The target is a bacterial protein annotated as mannose-6-phosphate isomerase, possibly a single domain of it. The site is a set of strands and adjoining loops where hydrophobic side chains lie among acidic ones.

Target sequence: MNTPENVRPWGRYDVLEEMPTHQVKRITVSPGGRLSYQRHKRREEFWVIISGQARLTLDDVESDHGPGEVLIVPFEAKHRVACIGDETLVFIEVQRGDYFGEDDIERFSDDYGREGTTTPHGE

Starting nanobody: EVQLLESGGGEVQPGGSLRLSCAASGFTGDIIYESWYRQAPGKQREWVSTIKGDGSTKYAESVKGRFTISRDNAKNTLYLQMSSLRAEDTAVYYCAKWFRERLPGLPVVIFQMYWGQGTLVTVKP

Computed backbone of the complex, before any changes:
Amino acid sequence: MNTPENVRPWGRYDVLEEMPTHQVKRITVSPGGRLSYQRHKRREEFWVIISGQARLTLDDVESDHGPGEVLIVPFEAKHRVACIGDETLVFIEVQRGDYFGEDDIERFSDDYGREGTTTPHGE
Amino acid sequence: EVQLLESGGGEVQPGGSLRLSCAASGFTGDIIYESWYRQAPGKQREWVSTIKGDGSTKYAESVKGRFTISRDNAKNTLYLQMSSLRAEDTAVYYCAKWFRERLPGLPVVIFQMYWGQGTLVTVKP
Repeated sequence: MNTPENVRPWGRYDVLEEMPTHQVKRITVSPGGRLSYQRHKRREEFWVIISGQARLTLDDVESDHGPGEVLIVPFEAKHRVACIGDETLVFIEVQRGDYFGEDDIERFSDDYGREGTTTPHGE
Repeated sequence: EVQLLESGGGEVQPGGSLRLSCAASGFTGDIIYESWYRQAPGKQREWVSTIKGDGSTKYAESVKGRFTISRDNAKNTLYLQMSSLRAEDTAVYYCAKWFRERLPGLPVVIFQMYWGQGTLVTVKP
């Protein structure tokens, strides 16, 4: 019942840096897990894939990415990442922008019943 | 620097046709997929159509059967053939291209998108 705030059904996030101009997180996704399909207007994101294999959905189009790739998620793009294969997906996420409030996040679908809602750090 | 240049917009009567083009220059990577978006006055940007490297296509429901996305690989140009145009199709149309690029001298591959400046399509009442 007392699940730590940074633990999610798909895995966990760890906040590494939080500043007015950016946030940095390590995102860990269990095999078969995937994050909410969401959009935000006031930040962009840079993902560095550390280990595992990622399926990125951007504006409803999927692509697969592995360790060493840098993925740039621009402002206003609908996006979701899924862990594919048997290895845990780990990536570093840098969010850059001028506003990180949860009212900037639109959640379009969520495997875990969170459509249209907000959560701490948008995860 | 990657540049995308749209052309082919203009005014057209209801039921008319236009062909939009988007030429790309200044890139060193591979284009992974390409899309058209549009933004009507006072509305959010709306996805219209995508073509992937394997030639497969997808369309928004609002344009199926009326719009056709295609590309000319030799000219590195993306097209949107629009027919049976309606007043609701009035918008600025943007092309977007997703690239996988290797940075010179670094073991880094970047997957990112570039936008064009947009071309206005006006369907008269």

All structures and verdicts on binding here come from computation, not experiment. Residues are numbered sequentially along each chain, without an antibody numbering scheme. Substitutions are always in the nanobody, and each mutant is built from and compared with the best design so far.

The starting design has no reliable modelled pose. What does Phe111Arg + Gln112Phe do in its CDR3 loop?

Result: A predicted loss. The mutant cannot be placed reliably either, so no contacts explain the difference.

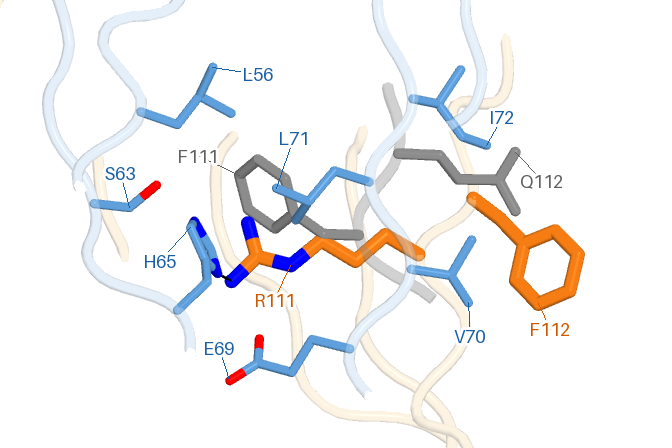
Phe111Arg + Gln112Phe near target His65, Leu71 and Ile72, with old side chains gray, new ones orange and target residues blue. Dashes in these pictures mark polar contacts in a single prediction; a bond that most other predictions lack is treated as absent in the text.

What about Ile110Val + Met113Glu, at two other CDR3 positions without defined contacts?

Result: The modelled interface improves, and both substitutions are kept. A pose emerges, with Val110 against target Val70 and Ile72. Glu113 touches target Leu58 and Pro74, though it lies near the like charge of Asp59. Neither substitution can be credited alone.

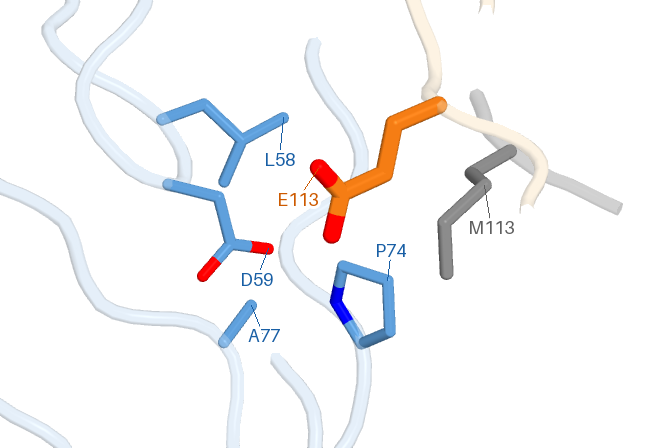
Met113Glu beside target Leu58, Asp59 and Pro74.

Val110 rests on target Val70 and Ile72. Phe111 hydrogen-bonds to both, backbone to backbone, and touches target Leu56, Ser63, His65 and Leu71. How does Val110Ile + Phe111Ala fare?

Result: A large predicted loss, leaving no dependable pose. Either the added bulk at 110 or the missing ring at 111 could be responsible.

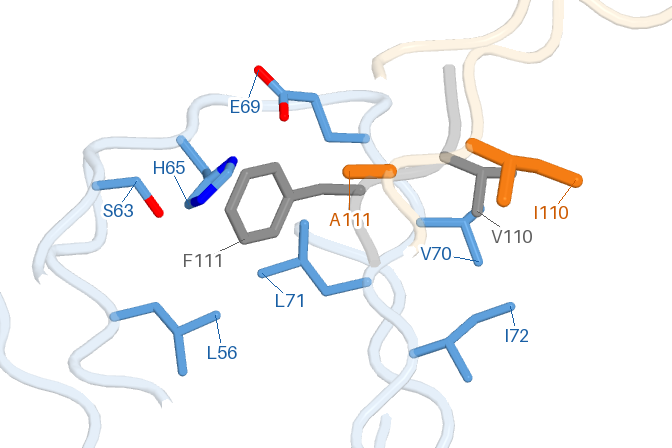
Val110Ile + Phe111Ala with target His65, Val70, Leu71 and Ile72.

Glu113 sits against target Leu58 and Pro74, near Asp59. What follows from Glu113Tyr?

Result: The modelled interface improves greatly, and Tyr113 is carried forward. It keeps the contact with target Leu58 as the pose shifts. In the nanobody framework, Tyr37 now hydrogen-bonds to the side chain of target Asp59 instead of its backbone, Trp47 lies against that aspartate, and Gln44 bonds to target Arg39. Nanobody Tyr33 lets go of target Glu62. Removing charge repulsion probably helps the framework settle around the aspartate.

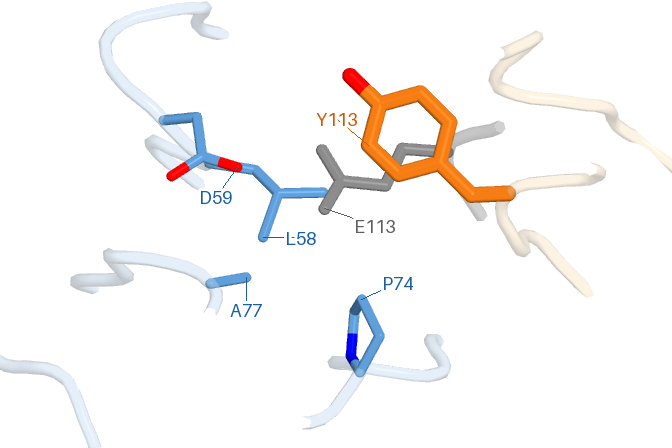
Glu113Tyr beside target Leu58, Asp59 and Pro74.

In CDR3, Gln112 leans on target Ile72. What is the effect of Gln112Met?

Result: The modelled interface deteriorates sharply. Methionine still touches target Ile72, while contacts elsewhere rearrange, with nanobody Trp47 leaving target Val61, for example. Glutamine's polar amide may matter, but the local contacts do not explain the loss.

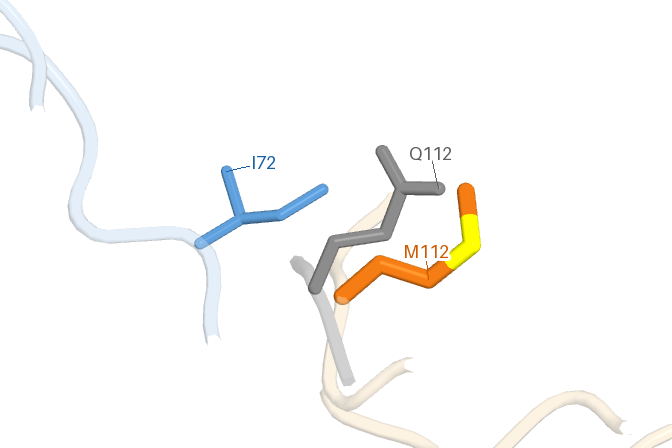
Gln112Met next to target Ile72.

How does Gln112Ile, which offers target Ile72 a branched hydrophobic neighbor, compare with glutamine?

Result: A large predicted loss, with no trustworthy pose. Greater hydrophobicity is apparently not what this position needs.

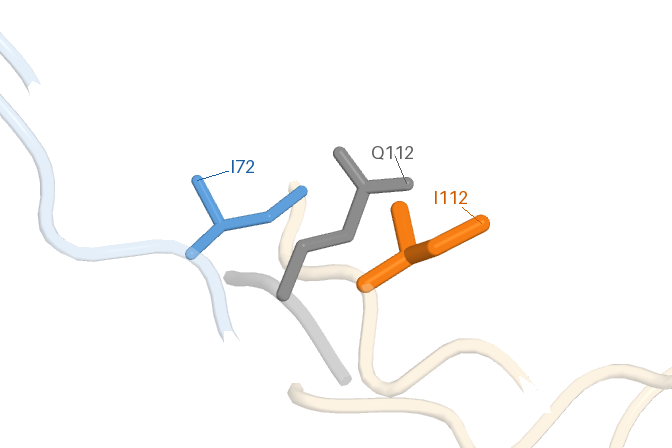
Gln112Ile next to target Ile72.

Phe111 now touches target His65, Glu69 and Leu71, and its backbone pairs with Val70 and Ile72. What does Phe111Ala do alone?

Result: A predicted gain, and Ala111 stays. The backbone bonds survive without the ring. Nanobody Trp98 gains contact with target His65 and a hydrogen bond to Ser63, and nanobody Arg100 forms a salt bridge with target Glu69, although the bond to target Arg39 goes. The small side chain probably makes room for these neighbors. This casts suspicion on Ile110 in the earlier pair, though position 113 differed then.

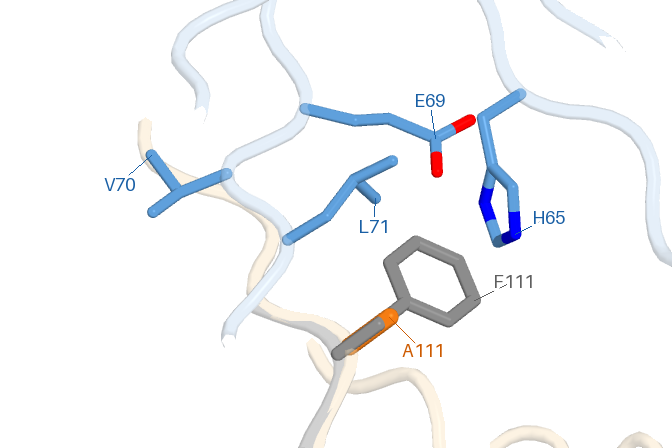
Phe111Ala with target His65, Glu69, Val70 and Leu71.

Ile32 in CDR1 grazes target Ser63 and His65. Arg100 in CDR3 pairs with target Glu69 and hydrogen-bonds to His65 and the Asp64 backbone. What comes of Ile32Phe + Arg100Ala?

Result: The modelled interface deteriorates severely, and the pose becomes uncertain. Alanine cannot make arginine's polar contacts, a likely cause, but the larger Phe32 may contribute.

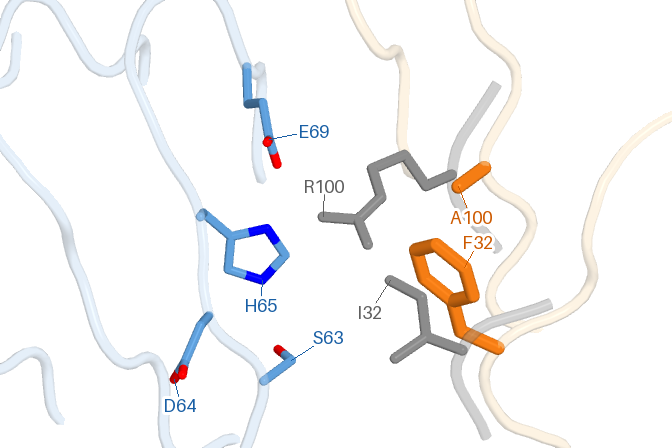
Ile32Phe + Arg100Ala near target Ser63, Asp64, His65 and Glu69.

At the same two positions, how does the more conservative Ile32Leu + Arg100Lys perform?

Result: A predicted loss. Leu32 makes the same glancing contacts as isoleucine. Lys100 keeps the salt bridge to target Glu69 but lacks the hydrogen bonds to Asp64 and His65, suggesting that charge alone does not replace arginine's forked guanidinium group.

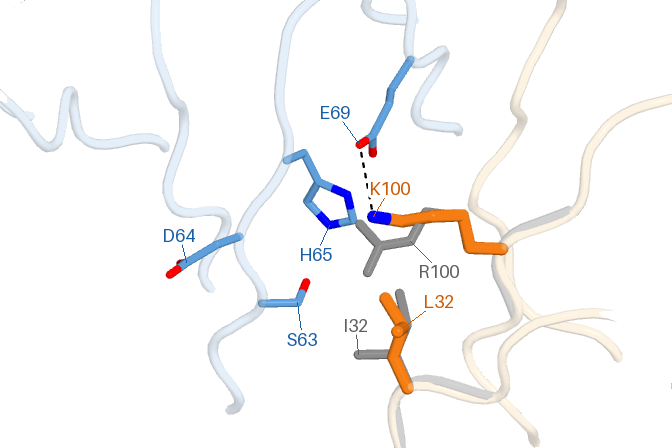
Ile32Leu + Arg100Lys near target Ser63, Asp64, His65 and Glu69.

Ala111 meets target Val70 and Ile72 through its backbone. What happens with Ala111Ile?

Result: The predicted loss is large, and no clear pose remains. Since the bigger phenylalanine could be accommodated, branching close to the backbone may be the trouble, rather than size alone.

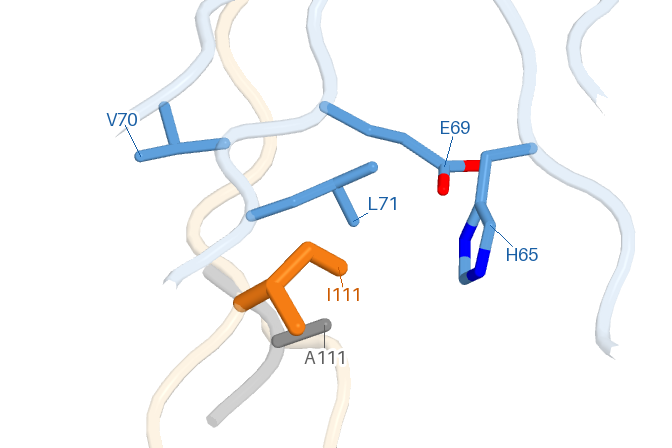
Ala111Ile with target His65, Glu69, Val70 and Leu71.

Arg100 links target Asp64, His65 and Glu69. What does Arg100His change?

Result: The modelled interface deteriorates greatly and loses its defined pose. Histidine is shorter and mostly neutral, so it probably cannot span the same partners.

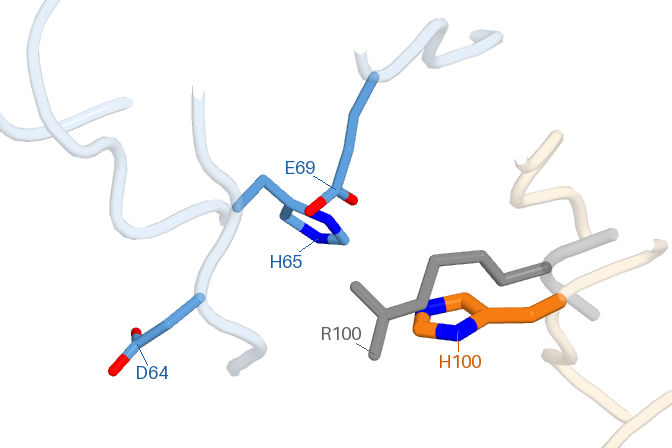
Arg100His facing target Asp64, His65 and Glu69.

Gln112 still contacts target Ile72. What if Gln112Gly removes its side chain?

Result: A large predicted loss, without a reliable pose. Glycine may loosen the loop, and the losses with methionine and isoleucine suggest that glutamine supports its shape in a way the contacts do not reveal.

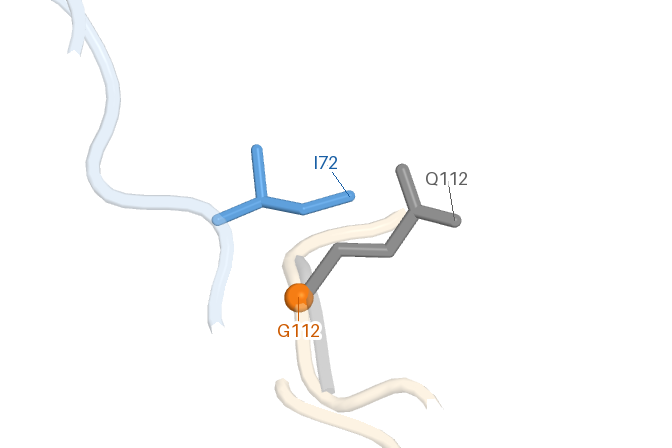
Gln112Gly next to target Ile72.

Trp98 in CDR3 lies against target Leu56, Leu58 and His65 and hydrogen-bonds to Ser63, while Tyr113 touches target Leu58. How does Trp98Leu + Tyr113Arg turn out?

Result: The modelled interface improves, making this the best design so far. Leu98 only brushes target Ser63 and His65. Arg113 keeps the contact with target Leu58 and adds a salt bridge to Asp59. Nanobody Tyr33 reaches target Ser63, nanobody Tyr37 returns to the backbone of target Asp59, and hydrogen bonds to the backbones of target Asp60 and Ile72 disappear. The new charge pair plausibly outweighs the lost contacts, though neither substitution is tested alone.

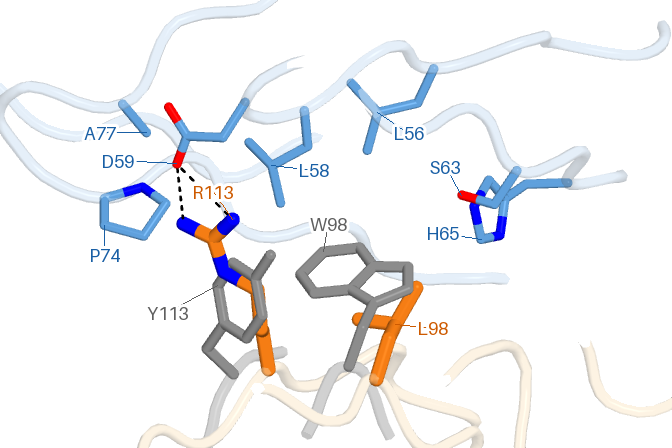
Trp98Leu + Tyr113Arg among target Leu56, Leu58, Asp59, Ser63 and His65.

Ser35 in CDR1 just reaches target Val61, and Arg113 engages target Leu58 and Asp59. Where does Ser35Tyr + Arg113Tyr lead?

Result: To a large predicted loss and an unresolved pose. Tyrosine cannot form the salt bridge, but it was acceptable at 113 earlier, so crowding by Tyr35 may also matter.

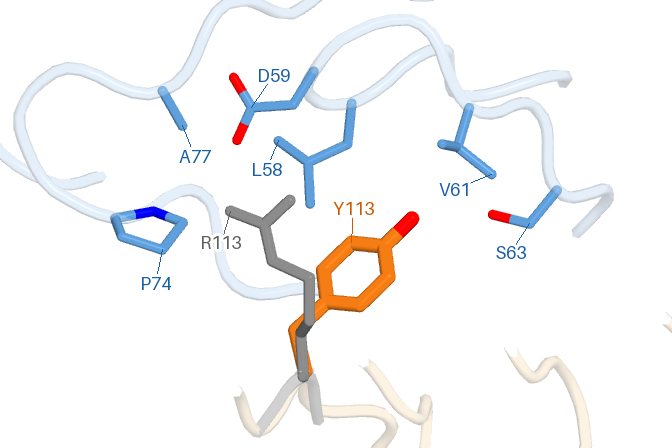
Arg113Tyr with target Leu58, Asp59 and Val61.

Arg100 now lies along target Glu69, pairing with its charge, and bonds to the backbone of target Asp64. How does Arg100Asn fare?

Result: The modelled interface deteriorates steeply, with no settled pose. Asparagine can donate hydrogen bonds but likely lacks the necessary reach and charge.

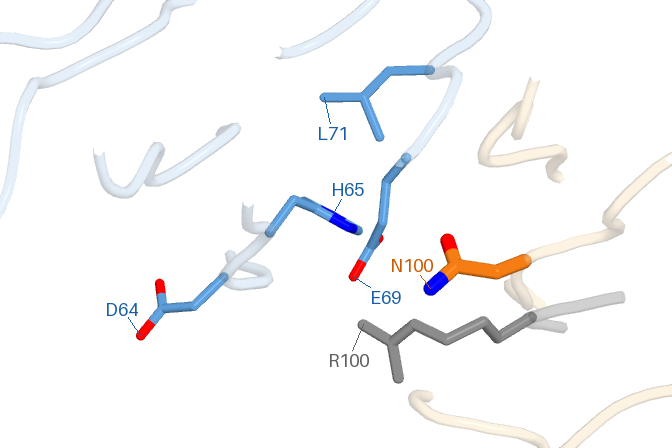
Arg100Asn, laid onto the earlier design's pose, near target Asp64, His65 and Glu69.

Tyr33 in CDR1 covers target Val61 and Ser63, while Arg100 holds target Asp64 and Glu69. What is the effect of Tyr33Gly + Arg100Tyr?

Result: A large predicted loss, and the nanobody cannot be placed with confidence. A packing ring and a positive charge go together, so their shares are unknown.

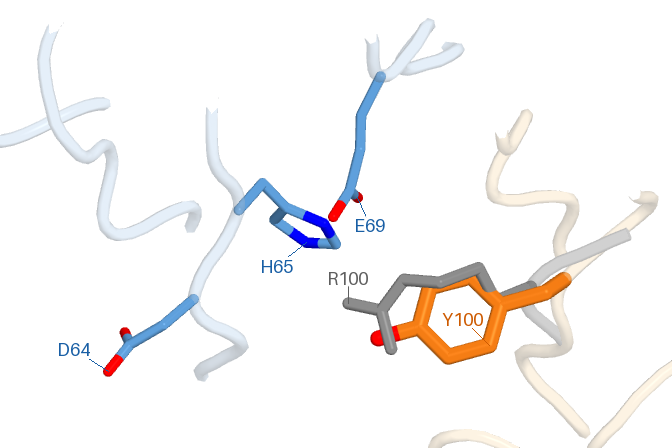
Arg100Tyr, laid onto the earlier design's pose, near target Asp64, His65 and Glu69.

Thr50 in CDR2 touches target Val61, and Arg113 spans target Leu58 and Asp59. What does Thr50Gly + Arg113Lys do?

Result: The modelled interface deteriorates greatly. Lys113 retains both contacts, salt bridge included, but Gly50 has no consistent partner. Nanobody Lys52 loses its bond to the backbone of target Glu62, although CDR3 regains contacts with target Ile72. Lost packing at 50 seems the likelier cause, but it is not isolated.

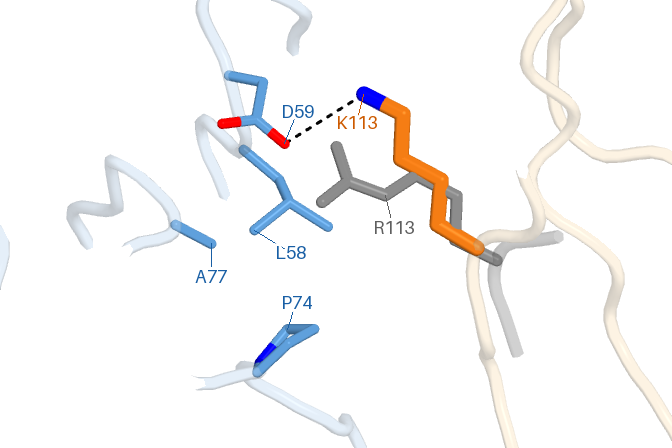
Arg113Lys beside target Leu58, Asp59 and Pro74.

The best design overall carries Trp98Leu + Ile110Val + Phe111Ala + Met113Arg. It shows a large predicted gain over the start and has a confidently modelled interface.

Final nanobody: EVQLLESGGGEVQPGGSLRLSCAASGFTGDIIYESWYRQAPGKQREWVSTIKGDGSTKYAESVKGRFTISRDNAKNTLYLQMSSLRAEDTAVYYCAKLFRERLPGLPVVVAQRYWGQGTLVTVKP

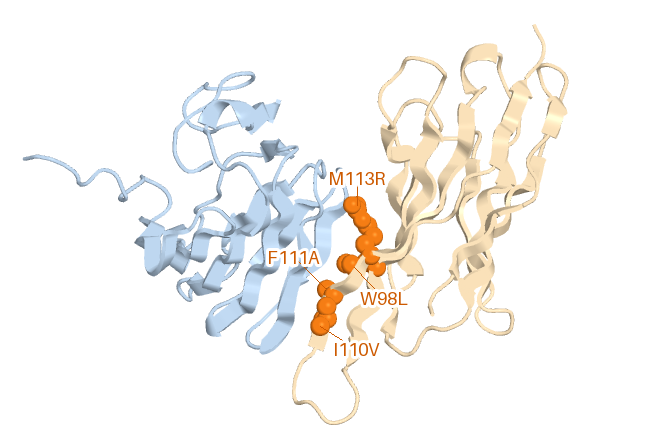
The final complex, with the target pale blue, the nanobody pale orange and side chains that differ from the start as orange spheres.

The predictions favor a CDR3 that pairs with the target's strand, using the backbones of Val109 and Ala111 to hydrogen-bond to target Val70, with Val110 resting on target Ile72. They favor positive side chains facing the acids: Arg100 for target Glu69 and the Asp64 backbone, and Arg113 for target Asp59 and neighboring Leu58. Framework Tyr37 and Arg45 also engage target Asp59. Nanobody Tyr33, Trp47 and Thr50 supply packing around target Val61, and nanobody Lys52 bonds to the backbone of target Glu62.

The models also prefer a small residue at nanobody position 111 and glutamine at 112. They disfavor an acid at 113, isoleucine at 111 and every replacement tried for Arg100. Less certainly, because the evidence comes from paired substitutions, they argue against bulky rings at 32 or 35 and glycine at 33 or 50.